Mutating a minibinder against ribosomal protein S12

The binder covered a helical surface of 40S ribosomal protein S12 from Pentapetalae, where leucines and other nonpolar side chains lie among acidic and basic ones.

Target sequence: MSGEGPVVAETPAPAALGEPMDIMTALQLVLKKSLAHGGLVRGLHEGAKAIEKHAAQLCVLAEDCNQPDYLKLVKALCADHNVNLITVPSAKTLGEWAGLCKIDSEGKARKVVGASCVVVKDFGEESEGLHIVQEYVKSH

Starting binder, 67 residues: QSLEEILERFAGSDSALGAFELLEYIDTEDDPKKIIRVADKVRKRSRFGPGVAKVFFEILDERISRQ

All structures and binding outcomes here were computed, and none was measured experimentally.

The binder's second helix lay against the target's Leu44, His45, Ala48, Glu52 and Tyr70, and its fourth against Lys72, Ala76 and Asp80. Both reached the target's Asp69, Leu73 and Leu77. Each candidate carried binder mutations made on the incumbent, the best design so far, and was compared with it.

Phe20 to Tyr with Gly49 to Asp was predicted to be harmful. Phe20 had packed against the target's Leu44, Ala48, Leu73 and Val74, whereas the more polar tyrosine reached only Tyr70. Asp49 hydrogen-bonded to the target's His81 but brought a negative charge near Asp80. Either change could have been costly.

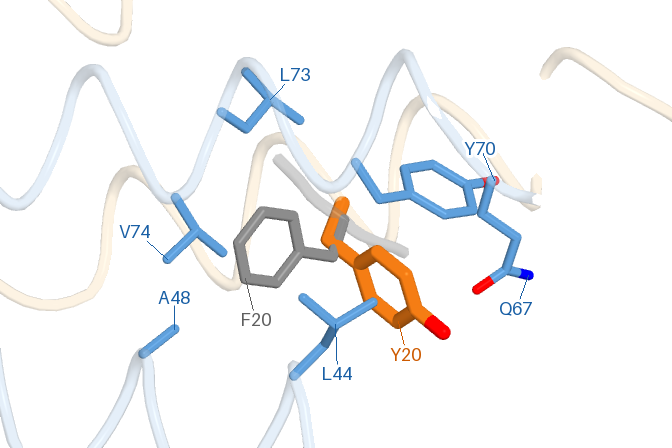
Phe20 to Tyr near the target's Leu44, Tyr70 and Leu73, with the old side chain gray, the new one orange and target residues blue. These views use one predicted model apiece and draw its polar contacts as dashes; the text goes by what most predictions agree on, which may be fewer bonds.

For Pro50 to Ser with Val52 to Glu, predicted affinity was lower. Ser50, like the proline, only grazed the target. Glu at binder position 52 kept the backbone hydrogen bond to the target's Asp80, but lost valine's packing on Ala76 and Leu77 and set acid beside acid, a plausible penalty.

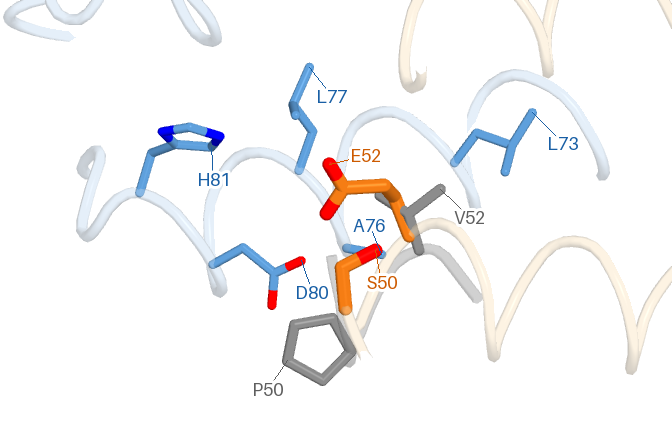
Val52 to Glu and Pro50 to Ser by the target's Ala76, Leu77 and Asp80.

Ser15 to Ala with Arg63 to Phe scored below the incumbent. Ala15 gained a backbone hydrogen bond to the target's Glu52, but Arg63's salt bridge to Asp69 vanished, and phenylalanine found no lasting contact in its place.

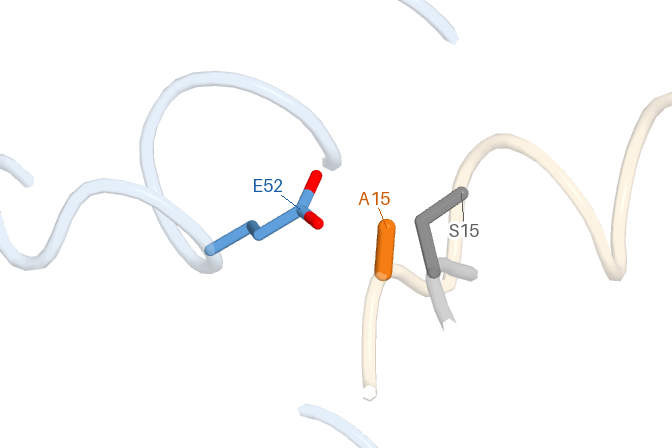
Ser15 to Ala beside the target's Glu52.

The combination of Ser15 to Arg, Phe20 to Leu, Glu21 to Thr and Ile59 to His was predicted to impair binding. Arg15 formed a salt bridge with the target's Glu52, and Leu20 packed on Leu44, His45, Tyr70 and Leu73. However, Thr21 lost the hydrogen bond to His45, His59 traded packing on Leu73 for a hydrogen bond to Asp69, and the binder's Arg63 lost its salt bridge.

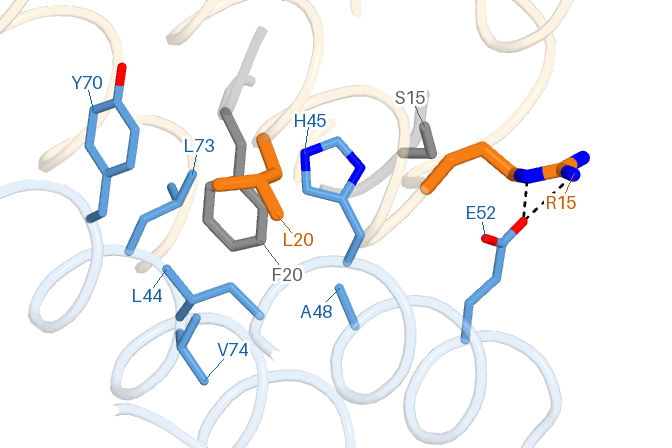
Phe20 to Leu and Ser15 to Arg near the target's Leu44, Glu52 and Leu73.

Ala16 to Arg with Pro50 to Arg was predicted to be harmless, scoring about level, and the incumbent stayed. Arg16 still packed on the target's Leu77 but lost the backbone hydrogen bond to Glu52, while Arg50 made no lasting contact. Neither arginine paired with the nearby target acids.

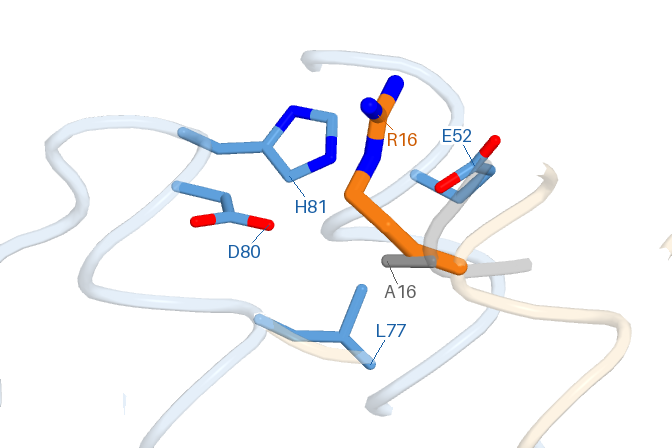
Ala16 to Arg near the target's Glu52 and Leu77, with the old binder laid onto the new pose.

The predicted effect of Leu23 to Asp with Asp27 to Thr was strongly negative. The binder could not be placed reliably, so its new contacts are unknown. Leu23 had packed on the target's Asp69, Tyr70 and Leu73, and a short acid there probably cost more than was saved by removing Asp27's charge from beside Asp69.

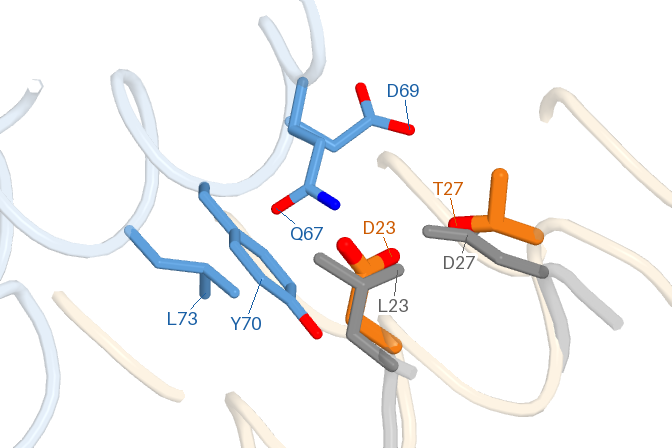
Leu23 to Asp and Asp27 to Thr by the target's Asp69, Tyr70 and Leu73.

Ala19 to Val, Pro50 to His, Val52 to Thr and Ile59 to Arg together scored far below the incumbent, with no trustworthy binding pose. Val52 and Ile59 had covered the target's Ala76, Leu77 and Leu73, so making both polar may have weakened the fourth helix's hold.

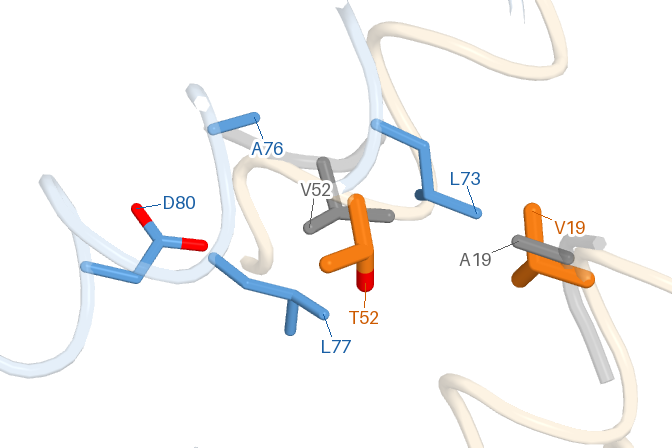
Val52 to Thr and Ala19 to Val near the target's Leu73, Ala76 and Leu77.

Predicted affinity was much lower with Ala16 to Ile, Ala19 to Lys, Glu21 to Met and Leu23 to Glu. Ile16 packed more widely, reaching the target's Ala48 and Leu73, while Lys19 only brushed Leu73. Met21 lost the hydrogen bond to His45, and Glu23 gave up packing on Leu73 and put its charge near Asp69, again suggesting that an acid suits position 23 poorly.

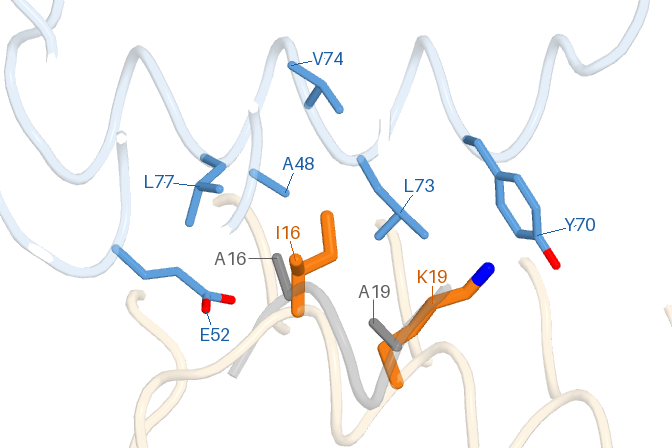
Ala16 to Ile and Ala19 to Lys by the target's Ala48, Glu52 and Leu73.

A candidate with Ala16 to Pro, Leu17 to Ile, Glu24 to Arg and Phe56 to Tyr was predicted to impair binding. Ile17 extended its packing from the target's His45 to Ala48 and Tyr70, Tyr56 stayed on Leu73, and Arg24 found no partner. Pro16, lacking an amide hydrogen, lost the backbone bond to Glu52, and the binder's Leu23 slipped off Asp69 and Leu73.

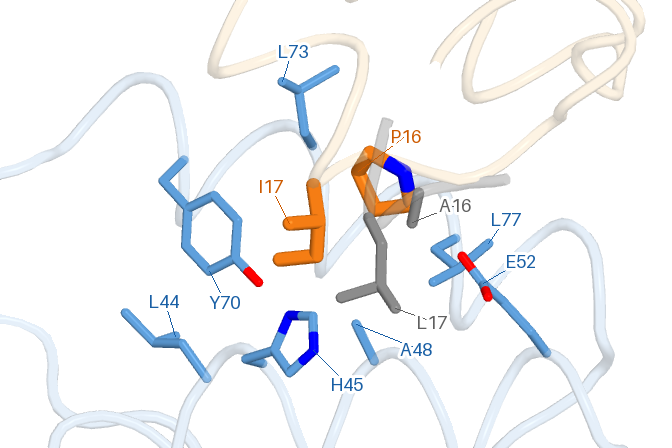
Leu17 to Ile and Ala16 to Pro near the target's His45, Ala48 and Glu52.

Ala16 to Pro and Glu24 to Arg, now with Phe20 to Met and Asp27 to Asn, had a negative predicted effect. Pro16 again lacked the bond to the target's Glu52, and Met20 left the nonpolar patch for His45 and Tyr70. Arg24 and Asn27 made only glancing contact, and the binder's Arg63 lost its salt bridge to Asp69.

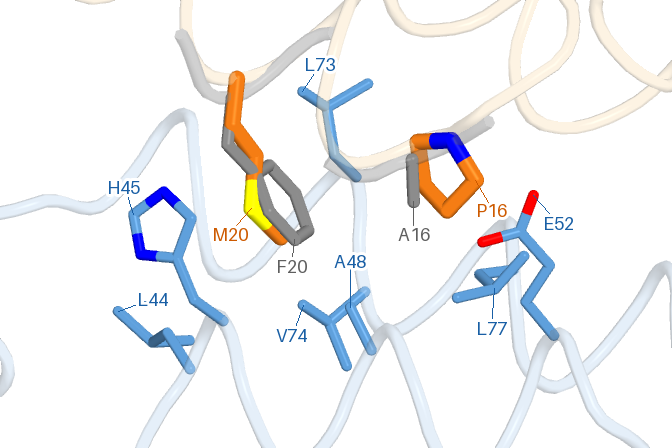
Phe20 to Met and Ala16 to Pro by the target's His45, Glu52 and Leu73.

Leu23 to Phe with Glu24 to Asp scored below the incumbent. Phe23 kept the target's Tyr70 and Leu73 but not Asp69, and Asp24 gained a hydrogen bond to Tyr70. The binder's Phe20 shifted from Val74 toward His45 and Tyr70, perhaps crowded by the new ring.

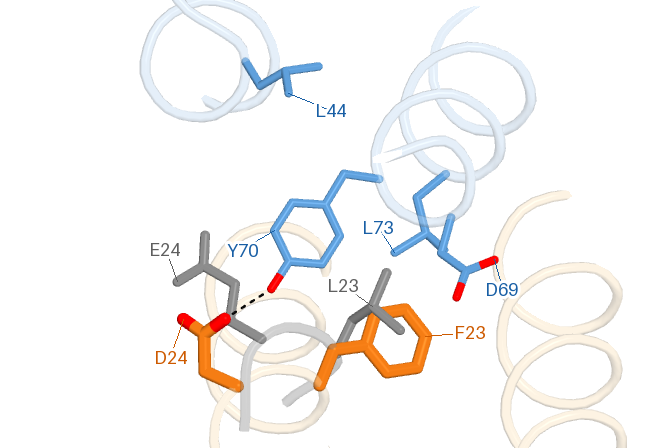
Leu23 to Phe and Glu24 to Asp near the target's Asp69, Tyr70 and Leu73.

Ala16 to Gly with Phe20 to Leu was predicted to improve binding and became the incumbent. Gly16 kept the backbone hydrogen bond to the target's Glu52 but no longer packed on Leu77. Leu20 held Leu73 and Val74, exchanging Leu44 and Ala48 for Tyr70. In this design the binder's Glu24 hydrogen-bonded to His45, Asp27 to Tyr70, and Leu17's backbone to the target's Glu52. Smaller side chains may have let the helix settle better, though neither mutation was tested alone, and Leu20 had earlier appeared in a losing combination.

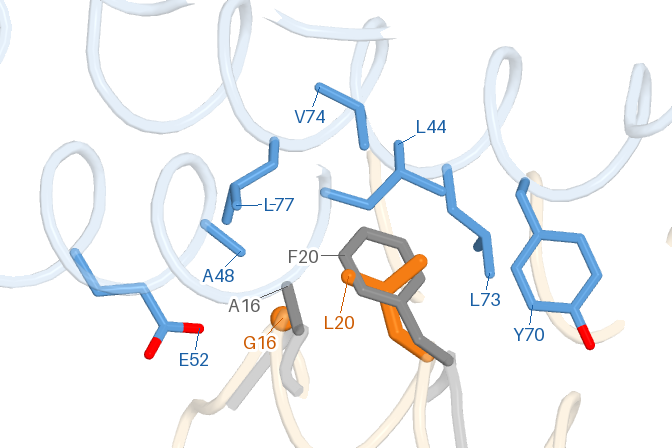
Phe20 to Leu and Ala16 to Gly by the target's Glu52, Tyr70, Leu73 and Val74.

On that background, Ala19 to Gln, Asp27 to Ser, Pro50 to Val and Val52 to Ile were predicted to be very harmful, and the pose was uncertain. Ala19 had packed on the target's Leu73 and Val52 on Ala76 and Leu77, where larger residues may not fit. Asp27's hydrogen bond to Tyr70 was also at stake.

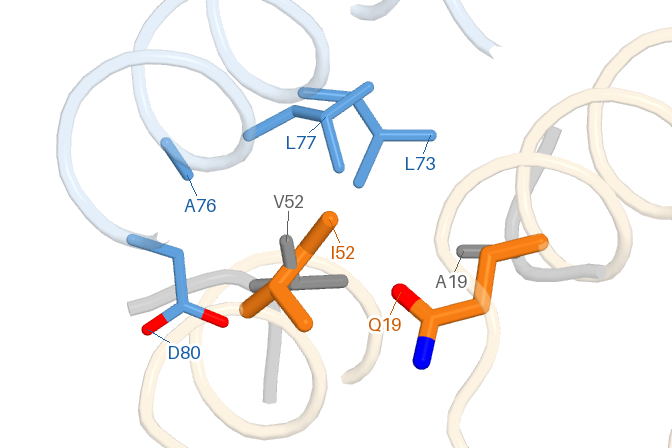
Val52 to Ile and Ala19 to Gln near the target's Leu73, Ala76 and Leu77.

Leu20 back to Phe, with Leu23 to Arg, Pro50 to Tyr and Phe56 to Ile, scored far below the incumbent. No dependable pose emerged. Positions 20, 23 and 56 had all packed on the target's Leu73, so this candidate altered much of its cover at once.

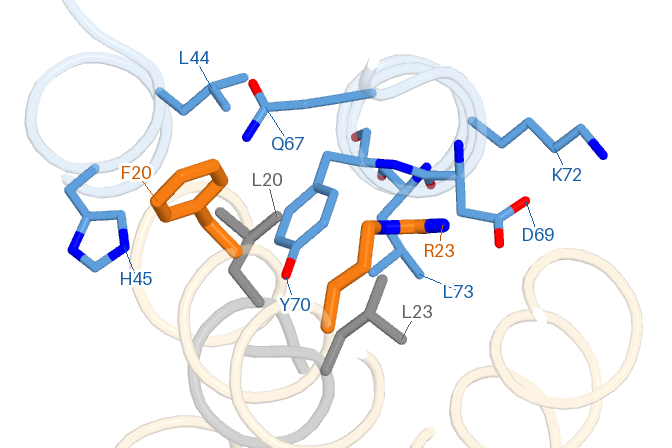
Leu20 to Phe and Leu23 to Arg near the target's Tyr70 and Leu73, with the variant laid onto the earlier design's pose.

Leu17 to Met, Glu21 to Asp, Leu23 to Arg and Glu24 to Arg had a strongly negative predicted effect, and the binder's placement was again unreliable. Glu24 had hydrogen-bonded to the target's His45 and packed on Tyr70, so reversing its charge while replacing Leu23 plausibly disrupted that region.

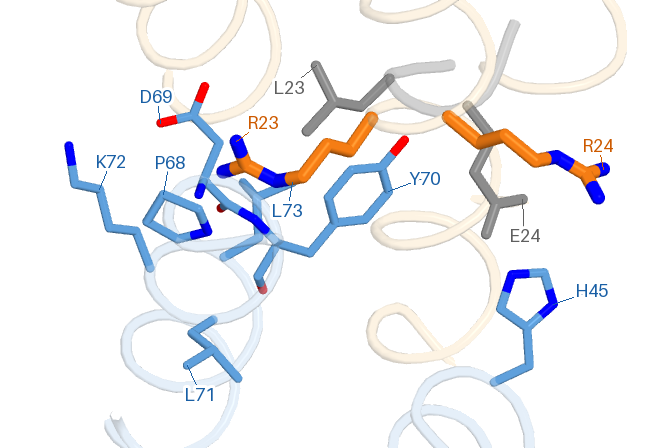
Leu23 to Arg and Glu24 to Arg near the target's His45, Asp69 and Tyr70, with the variant laid onto the earlier design's pose.

With Ala19 to Met, Leu23 to Arg, Phe56 to Leu and Ile59 to Thr, predicted affinity was far lower. Arg23 kept its packing and added a salt bridge to the target's Asp69, Met19 reached Val74 and Leu77, and Leu56 stayed on Leu73. But Thr59 lost contact, the binder's Leu20 left Leu73 and Val74, and Glu24 lost its bond to His45. The gains apparently came at the expense of more useful contacts.

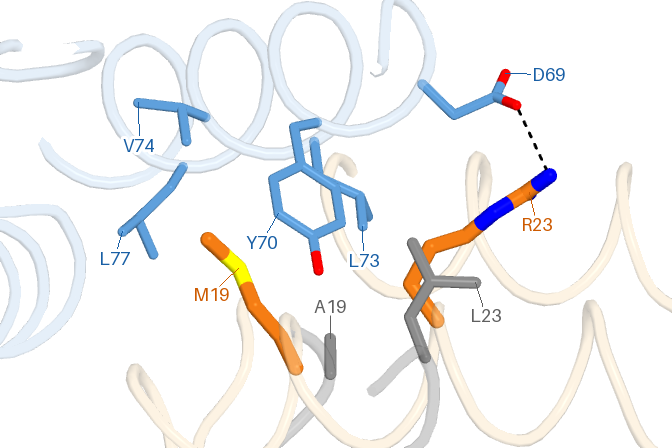
Leu23 to Arg and Ala19 to Met by the target's Asp69, Leu73 and Leu77.

Leu20 to Ile, Glu21 to Arg, Glu24 to Asp and Asp27 to Tyr were together predicted to be harmful. Arg21 packed on the target's His45, Asp24 hydrogen-bonded to His45 and Tyr70, and Tyr27 to Asp69. Ile20, however, lost Leu73 and Val74, and the binder's Arg63 lost its salt bridge, which the added contacts seemingly could not offset.

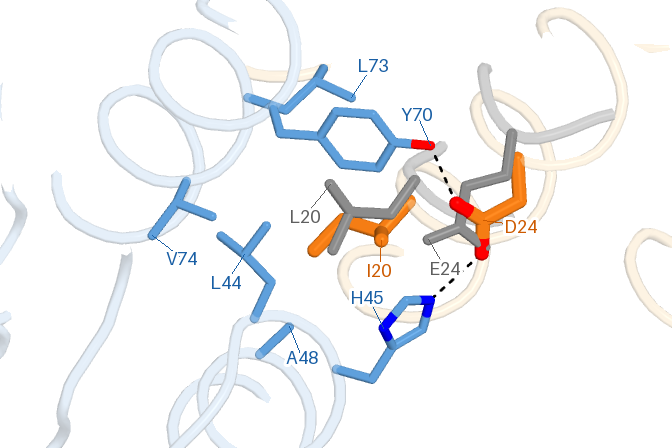
Leu20 to Ile and Glu24 to Asp near the target's His45, Tyr70 and Leu73.

Asp14 to Ser, Ser15 to Pro, Val52 to Ala and Lys54 to Arg were predicted to be helpful, and this candidate became the incumbent. Pro15 packed on the target's Glu52, and Ser14 removed an acid from its vicinity. Ala52 preserved valine's contacts with Ala76, Leu77 and Asp80, while Arg54 made no lasting contact. The binder's Glu58 gained a salt bridge to Lys72, although Ala19 and Leu23 came off Leu73. The contacts do not single out a cause.

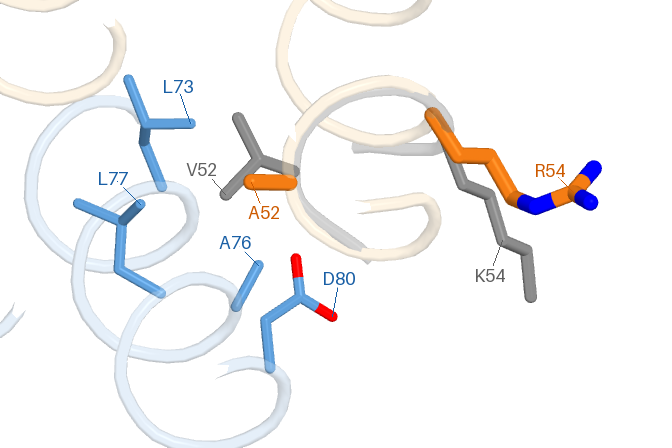
Val52 to Ala and Lys54 to Arg near the target's Ala76, Leu77 and Asp80.

That design was the best overall, with a confidently modelled interface and predicted binding far better than the start's. It carried Asp14 to Ser, Ser15 to Pro, Ala16 to Gly, Phe20 to Leu, Val52 to Ala and Lys54 to Arg.

Final sequence: QSLEEILERFAGSSPGLGALELLEYIDTEDDPKKIIRVADKVRKRSRFGPGAARVFFEILDERISRQ

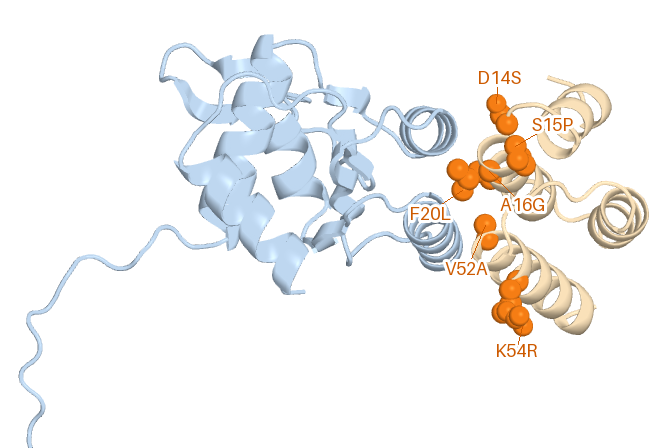
The whole final complex, with the target pale blue, the binder pale orange and side chains that differ from the start as orange spheres.

For this target, the predictions favor nonpolar cover around Leu73, with leucine at binder position 20 reaching Leu44, Tyr70 and Val74 too, supported by Val55 and Phe56. They favor keeping Leu23 on the target's Tyr70 and Ile59 on Asp69, with a small nonpolar residue at binder position 52 facing Ala76 and Leu77. Around this center, they favor backbone hydrogen bonds from binder positions 16 and 17 to the target's Glu52 and from 51 and 52 to Asp80. The favored side-chain pairings, binder first, are Glu24 with His45, Asp27 with Tyr70, Glu58 with Lys72 and Arg63 with Asp69. Since mutations always came in groups, the warnings are inferences: avoid charge at binder position 23, proline at 16, polar residues at 52 and 59, new acids beside the target's Asp80, and extra contacts that displace the central packing.